# Editing a minibinder against a Bacteroidales helix-turn-helix protein

The target is a helix-turn-helix domain-containing protein from Bacteroidales.

Target sequence: MKYTFEKKFNIVSRVKAGCPIRQLAKENNLHENKILDWVRLYDRYGVDILRKRSKIKPTSDFKEQVVRELLEKGLPLSHALIKYRISRTALEGWVRTVRKHG

Starting binder sequence: SEEERILREAFRRFIKISPRPLSSPEMREFLKNIIEIYLSKKNLKLSEKTIERLAERAFRMARKYYEERSQ

This is the structural model for those sequences.
Amino acid sequence: MKYTFEKKFNIVSRVKAGCPIRQLAKENNLHENKILDWVRLYDRYGVDILRKRSKIKPTSDFKEQVVRELLEKGLPLSHALIKYRISRTALEGWVRTVRKHG
Amino acid sequence: SEEERILREAFRRFIKISPRPLSSPEMREFLKNIIEIYLSKKNLKLSEKTIERLAERAFRMARKYYEERSQ
């Protein structure tokens, strides 16, 4: 994915304002499904999902903190995925890792 | 007036389609896009200066709306 936040947000906001997706796809040399994906993500998670995530690797302390919220404080897994913008696969792996170390 | 109708429709549509918080620049851009597309669909022509003025007015309406509800 090589699109800036500014470009994604401009396109999404124009779709939400009523611009046809086919027109935007042609104007921007994009597939319609790419634009649909951005709109669906925006609708479900808000504007922050369109921003580029840091590529900084999560620390062991951060992983433990997130897992404790799930296991000890009752944060639902689906809420944690949204709150921290991590993949389900990564989070489930973290849970397995924390459980093995006890 | 026509400008008032445009403002009210842009504000109404923005509140309906943007349920999550946006920064001020994001709100301005979104509202400008709404106004431009509304005008295009109605075959109305306004200068860029007028469109920008309307977008700023709509932004102030939207900001006030959210401020009143945040209490």
């Amino acid at each position: 994915m090589k699109y800036t936040f500014e470009k994604k947000f401009n396109i999404v906001s124009r779709v939400k304002a009523g611009c046809p997706i086919r027109q935007l796809a042609k104007e921007n040399n994009l597939h319609e499904n790419k634009i649909l994906d951005w709109v669906r993500l925006y609708d479900r998670y808000g504007v922050d999902i369109l921003r580029k995530r840091s590529k900084i690797k999560p620390t062991s302390d951060f992983k433990e903190q997130v897992v404790r919220e799930l296991l000890e404080k009752g944060l639902p897994l689906s809420h944690a995925l949204i709150k921290y913008r991590i993949s389900r696969t990564a989070l489930e792996g973290w849970v397995r890792t924390v459980r093995k170390h006890g | 007036s026509e400008e008032e109708r445009i403002l009210r429709e842009a504000f109404r549509r923005f509140i309906k389609i943007s349920p999550r918080p946006l920064s001020s620049p994001e709100m301005r851009e979104f509202l400008k896009n709404i106004i431009e597309i509304y005008l295009s669909k109605k075959n109305l022509k306004l200068s860029e200066k007028t469109i920008e003025r309307l977008a700023e007015r709509a932004f102030r309406m939207a900001r006030k709306y959210y401020e009143e509800r945040s209490q």

All structures here are computer models of the binder with its target, and all outcomes are predicted rather than measured.

## Step 1: arginine 20 to tyrosine, leucine 22 to isoleucine, asparagine 33 to threonine

With these edits, the binder is predicted to bind far more weakly than the starting design, which remains the template. In the template, Arg20 hydrogen-bonds to the backbone of target Arg44, Leu22 rests against target Val47, and Asn33 hydrogen-bonds to target Ser13. The variant has no reliable pose, so the loss cannot be traced to one edit.

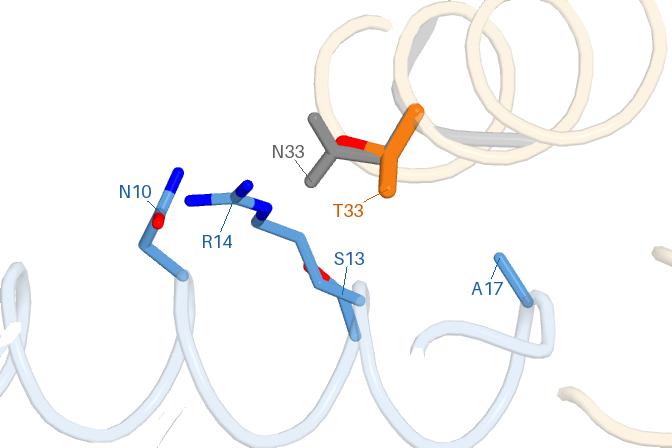
Asparagine 33 to threonine, overlaid on the earlier pose near target Asn10, Ser13, Arg14 and Ala17, with the old side chain gray, the new one orange and the target blue. These views use one predicted model apiece and draw its polar contacts as dashes; the text follows the consensus of the predictions, so the two can differ.

## Step 2: isoleucine 37 to valine

This edit brings a large predicted gain and enters the template. Valine, on the binder's second helix, covers the same target residues as isoleucine: Arg14, Ala17, Gly18 and Cys19. Nearby, binder Asn33 gains hydrogen bonds to target Asn10 and Arg14, and binder Glu36 forms a salt bridge with that arginine. The smaller side chain may let the helix settle where these polar groups can meet.

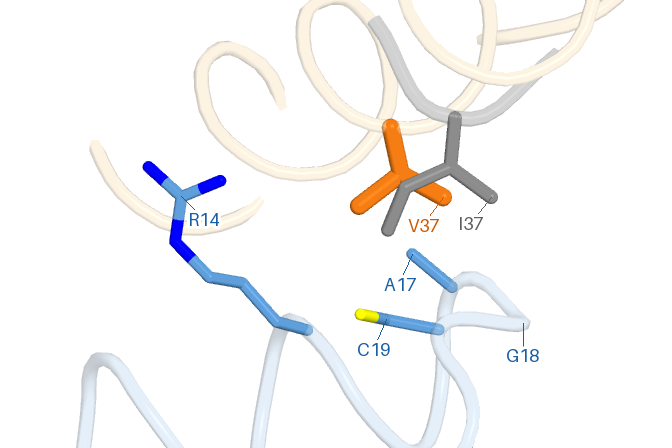
Isoleucine 37 to valine, beside target Arg14, Ala17, Gly18 and Cys19.

## Step 3: glutamate 36 to tryptophan

Predicted binding is much weaker, and the template keeps Glu36. Tryptophan cannot replace the salt bridge to target Arg14 and finds no lasting contact. Binder Val37 also loses touch with Arg14, and Asn33 loses its newly gained hydrogen bonds. The glutamate seems to hold the arginine in place for its neighbors.

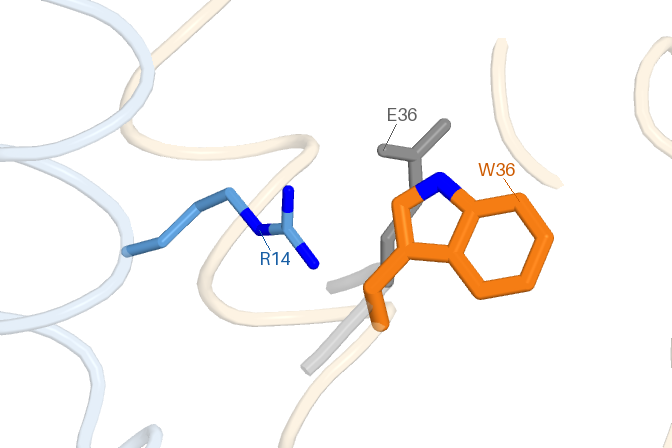
Glutamate 36 to tryptophan, near target Arg14.

## Step 4: isoleucine 17 to glutamate, phenylalanine 30 to arginine, glutamate 36 to arginine

The predicted effect is strongly negative, and the edits are dropped. No dependable pose emerges. In the template, Ile17 lies against target Lys16, and Phe30 against target Phe9, Ser13 and Lys16. Putting charges at these greasy contacts could be costly, as could facing target Arg14 with another arginine.

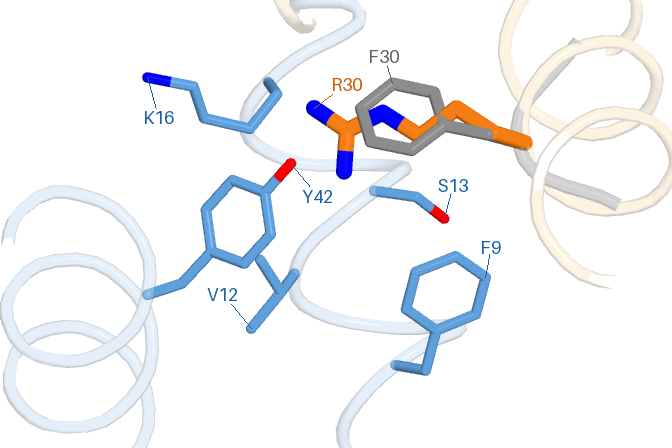
Phenylalanine 30 to arginine, overlaid on the earlier pose near target Phe9, Ser13 and Lys16.

## Step 5: glutamate 29 to tryptophan, valine 37 to tryptophan, lysine 41 to histidine

This set is predicted to weaken binding severely and is discarded. The template's Glu29 touches target Phe9, while its Lys41 hydrogen-bonds to the backbone of target Gly18. Tryptophan may be too large for Val37's place, and histidine too short for the lysine's job, but without a credible pose these remain guesses.

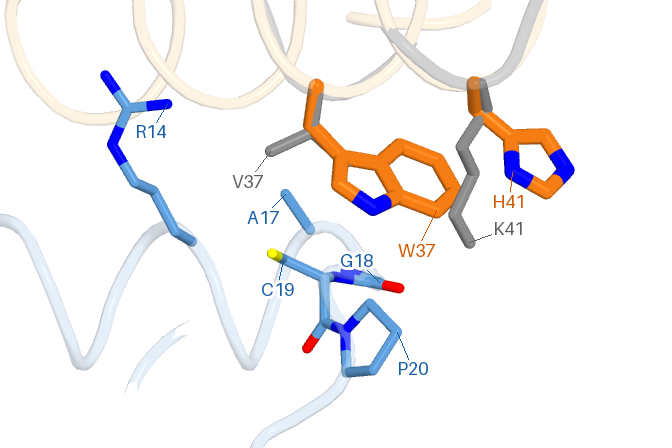
Valine 37 to tryptophan and lysine 41 to histidine, overlaid on the earlier pose near target Arg14, Ala17, Gly18 and Cys19.

## Step 6: isoleucine 17 to valine, proline 25 to arginine, glutamate 26 to leucine

The variant is predicted to bind more tightly and becomes the template. Val17, on the first helix, still meets target Lys16. Leu26 gives up glutamate's salt bridge to target Arg51 and its contact with Val47, but offers a nonpolar surface to target Phe5 and Phe9, plausibly a better match. Arg25 brings positive charge near Arg51, hardly an obvious benefit. The gain belongs to the edits as a group.

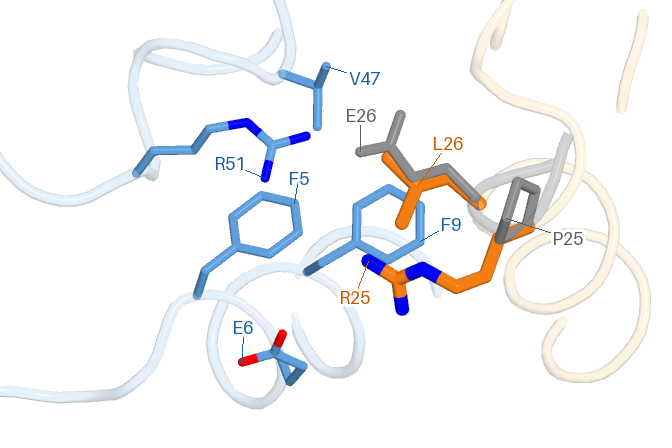
Glutamate 26 to leucine and proline 25 to arginine, near target Phe5, Phe9, Val47 and Arg51.

## Step 7: arginine 13 to leucine, arginine 25 to methionine, isoleucine 34 to phenylalanine

A large predicted loss leaves the template unchanged. Leu13 still touches target Ala17 but cannot make arginine's hydrogen bond to the backbone of target Lys16. Phe34 extends from Ala17 to Lys16, possibly crowding the interface. Met25 removes the like-charge pairing with target Arg51, yet any relief is outweighed.

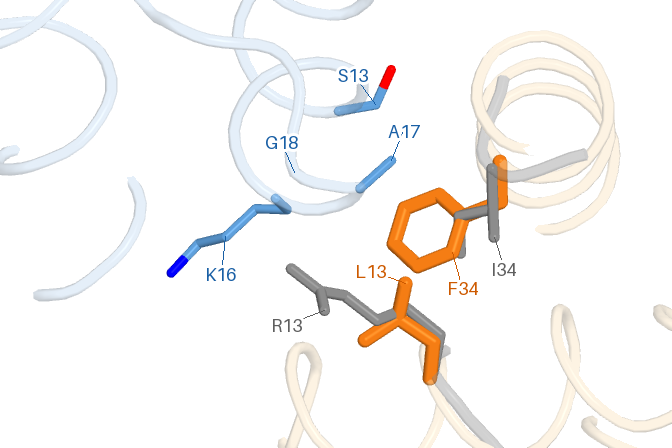
Isoleucine 34 to phenylalanine and arginine 13 to leucine, near target Lys16 and Ala17.

## Step 8: leucine 26 to phenylalanine, valine 37 to methionine

Binding is predicted to be far weaker, so neither edit is kept. Phe26 meets the same target phenylalanines as leucine, but Met37 loses contact with target Arg14. Binder Asn33 and Glu36 lose their bonds to that arginine, and Lys41 its hydrogen bond to target Gly18. Methionine's length may displace this end of the helix, although its effect is not isolated.

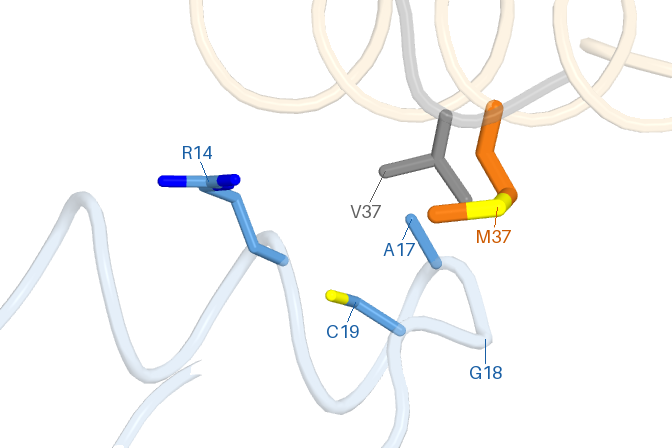
Valine 37 to methionine, beside target Arg14, Ala17, Gly18 and Cys19.

## Step 9: arginine 13 to glutamine, glutamate 29 to lysine

Predicted binding is about the same, and the template stands. Gln13 leaves target Ala17 but preserves the hydrogen bond to the Lys16 backbone, suggesting that a neutral donor can serve. Lys29 stays against target Phe9 and adds a salt bridge to target Glu6, while binder Asn33 loses its bond to target Arg14.

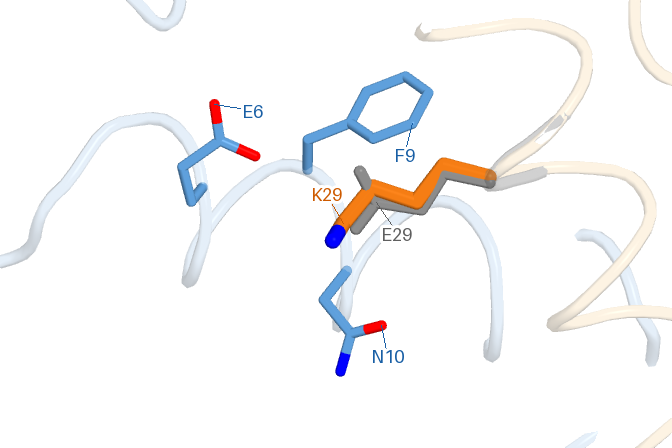
Glutamate 29 to lysine, near target Glu6, Phe9 and Asn10.

## Step 10: arginine 13 to glutamine, leucine 26 to valine

This pair is predicted to bind much more weakly and is set aside. Gln13 behaves as in step 9, which points suspicion at Val26. The shorter side chain touches target Phe9 but no longer reaches Phe5, and binder Leu22 also loses contact with Phe9. This aromatic patch appears to need more reach than valine has.

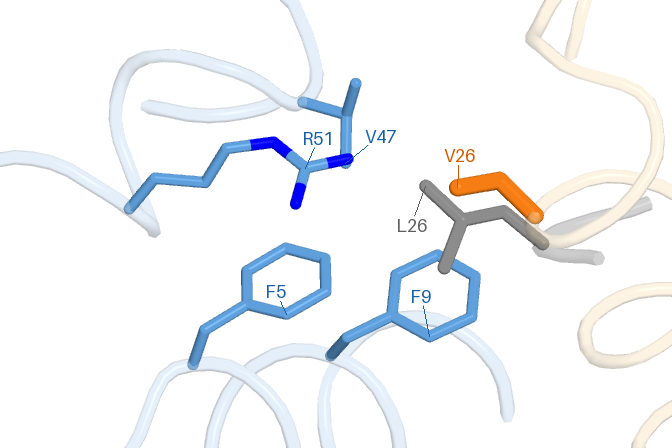
Leucine 26 to valine, near target Phe5 and Phe9.

## Step 11: glutamate 29 to lysine, serine 40 to glutamate, glutamate 68 to arginine

The predicted effect is neutral, and nothing carries forward. Lys29 again pairs with target Glu6, and Glu40 reaches target Arg14, where serine had no steady partner. Position 68, on the third helix, stays clear of the target. Binder Asn33 loses its bond to Arg14, perhaps offsetting the added salt bridges.

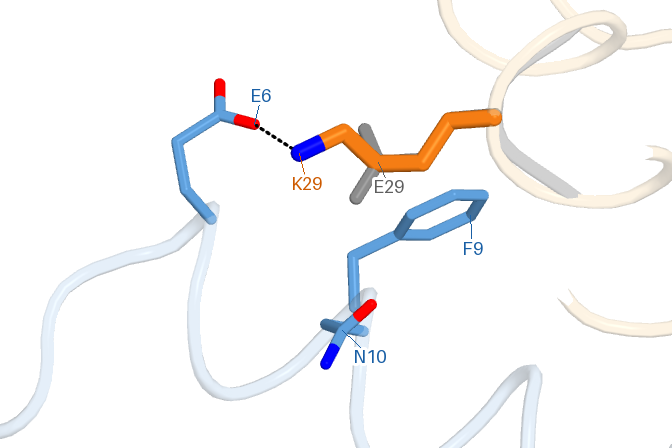
Glutamate 29 to lysine, beside target Glu6, Phe9 and Asn10.

## Step 12: leucine 7 to methionine, glutamate 9 to alanine, serine 18 to leucine

These edits leave predicted binding essentially unchanged and are not adopted. Binder positions 7 and 9 make no sustained target contact before or after. Leu18, in the loop following the first helix, only grazes target Tyr42, as serine does.

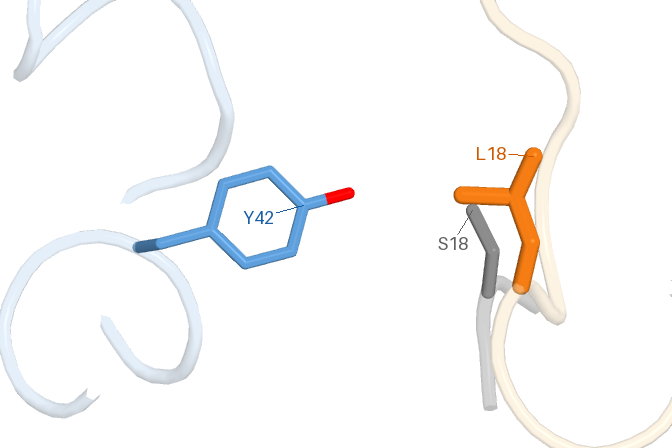
Serine 18 to leucine, near target Tyr42.

## Step 13: glutamate 29 to lysine

Alone, this edit makes little predicted difference, so Glu29 stays. Lysine lies against target Phe9 and Asn10 without bridging to Glu6, and target Arg14 loses its hydrogen bond with binder Asn33 and its contact with Val37. Either charge seems acceptable at position 29.

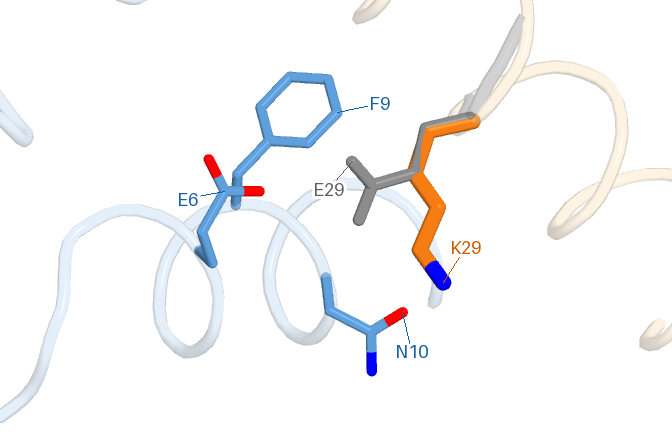
Glutamate 29 to lysine as the sole edit, near target Glu6, Phe9 and Asn10.

## Step 14: valine 17 to phenylalanine, arginine 20 to aspartate, arginine 25 to phenylalanine

The result is a steep predicted loss, and the template is retained. Phe17 still touches target Lys16. Asp20 gives up arginine's now faint contact with target Asp43 through Gly46, Phe25 finds no partner, and binder Glu29 leaves target Phe9. These modest changes do not explain so large a loss.

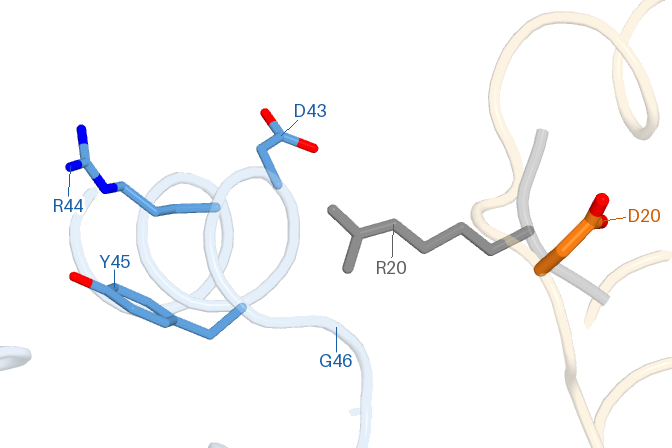
Arginine 20 to aspartate, near target Asp43, Arg44, Tyr45 and Gly46.

## Step 15: serine 18 to glutamine, asparagine 43 to glycine

Together these edits are predicted to strengthen binding, and both join the template. Where serine only brushes target Tyr42, glutamine lies against it and forms a hydrogen bond. Its length combined with a polar tip may supply what serine and leucine each lack. Binder position 43 has no stable target contact either way, though glycine could help by easing its loop.

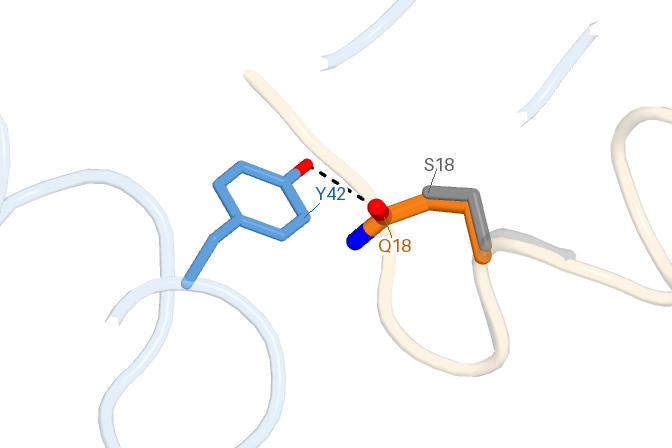
Serine 18 to glutamine, beside target Tyr42.

## Step 16: phenylalanine 30 to asparagine

This edit is predicted to weaken binding greatly, and Phe30 is kept. Its ring spans target Phe9, Ser13 and Lys16 in the middle of the interface. With the small, polar asparagine, no trustworthy pose is found, suggesting that this hydrophobic contact anchors the binder.

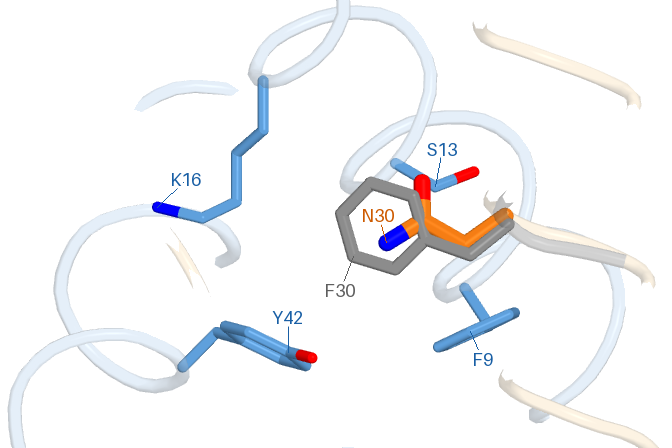
Phenylalanine 30 to asparagine, overlaid on the earlier pose near target Phe9, Ser13, Lys16 and Tyr42.

## What the predictions favor

The best design combines the edits of steps 2, 6 and 15. Its interface is modeled with confidence, and it is predicted to bind far more tightly than the starting design.

Final binder sequence: SEEERILREAFRRFIKVQPRPLSSRLMREFLKNIIEVYLSKKGLKLSEKTIERLAERAFRMARKYYEERSQ

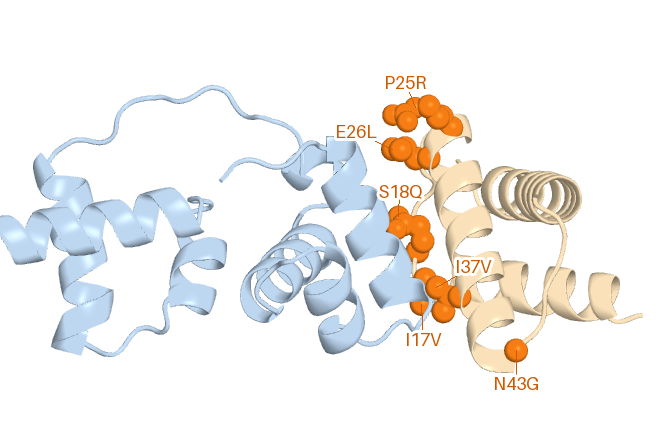
The final complex, with the target pale blue, the binder pale orange and side chains that differ from the start as orange spheres.

The predictions favor a binder whose second helix carries most of the interface with well-sized hydrophobic side chains. These are leucine at 26 against target Phe5 and Phe9, phenylalanine at 30 in the center, isoleucine at 34 on target Ala17, and a compact valine at 37 beside target Gly18 and Cys19.

Around them, the models favor an acid at binder position 36 for target Arg14, with Asn33 hydrogen-bonding alongside. Hydrogen-bond donors at 13 and 41 suit the target backbone at Lys16 and Gly18, and glutamine at 18 suits target Tyr42.

Extra salt bridges from binder positions 29 and 40 bring no net predicted gain. The clearest things to avoid are replacing Phe30 with a polar residue and trading Glu36 for a bulky uncharged one. Steps with several edits also caution against enlarging position 34 or 37 and against shortening position 26.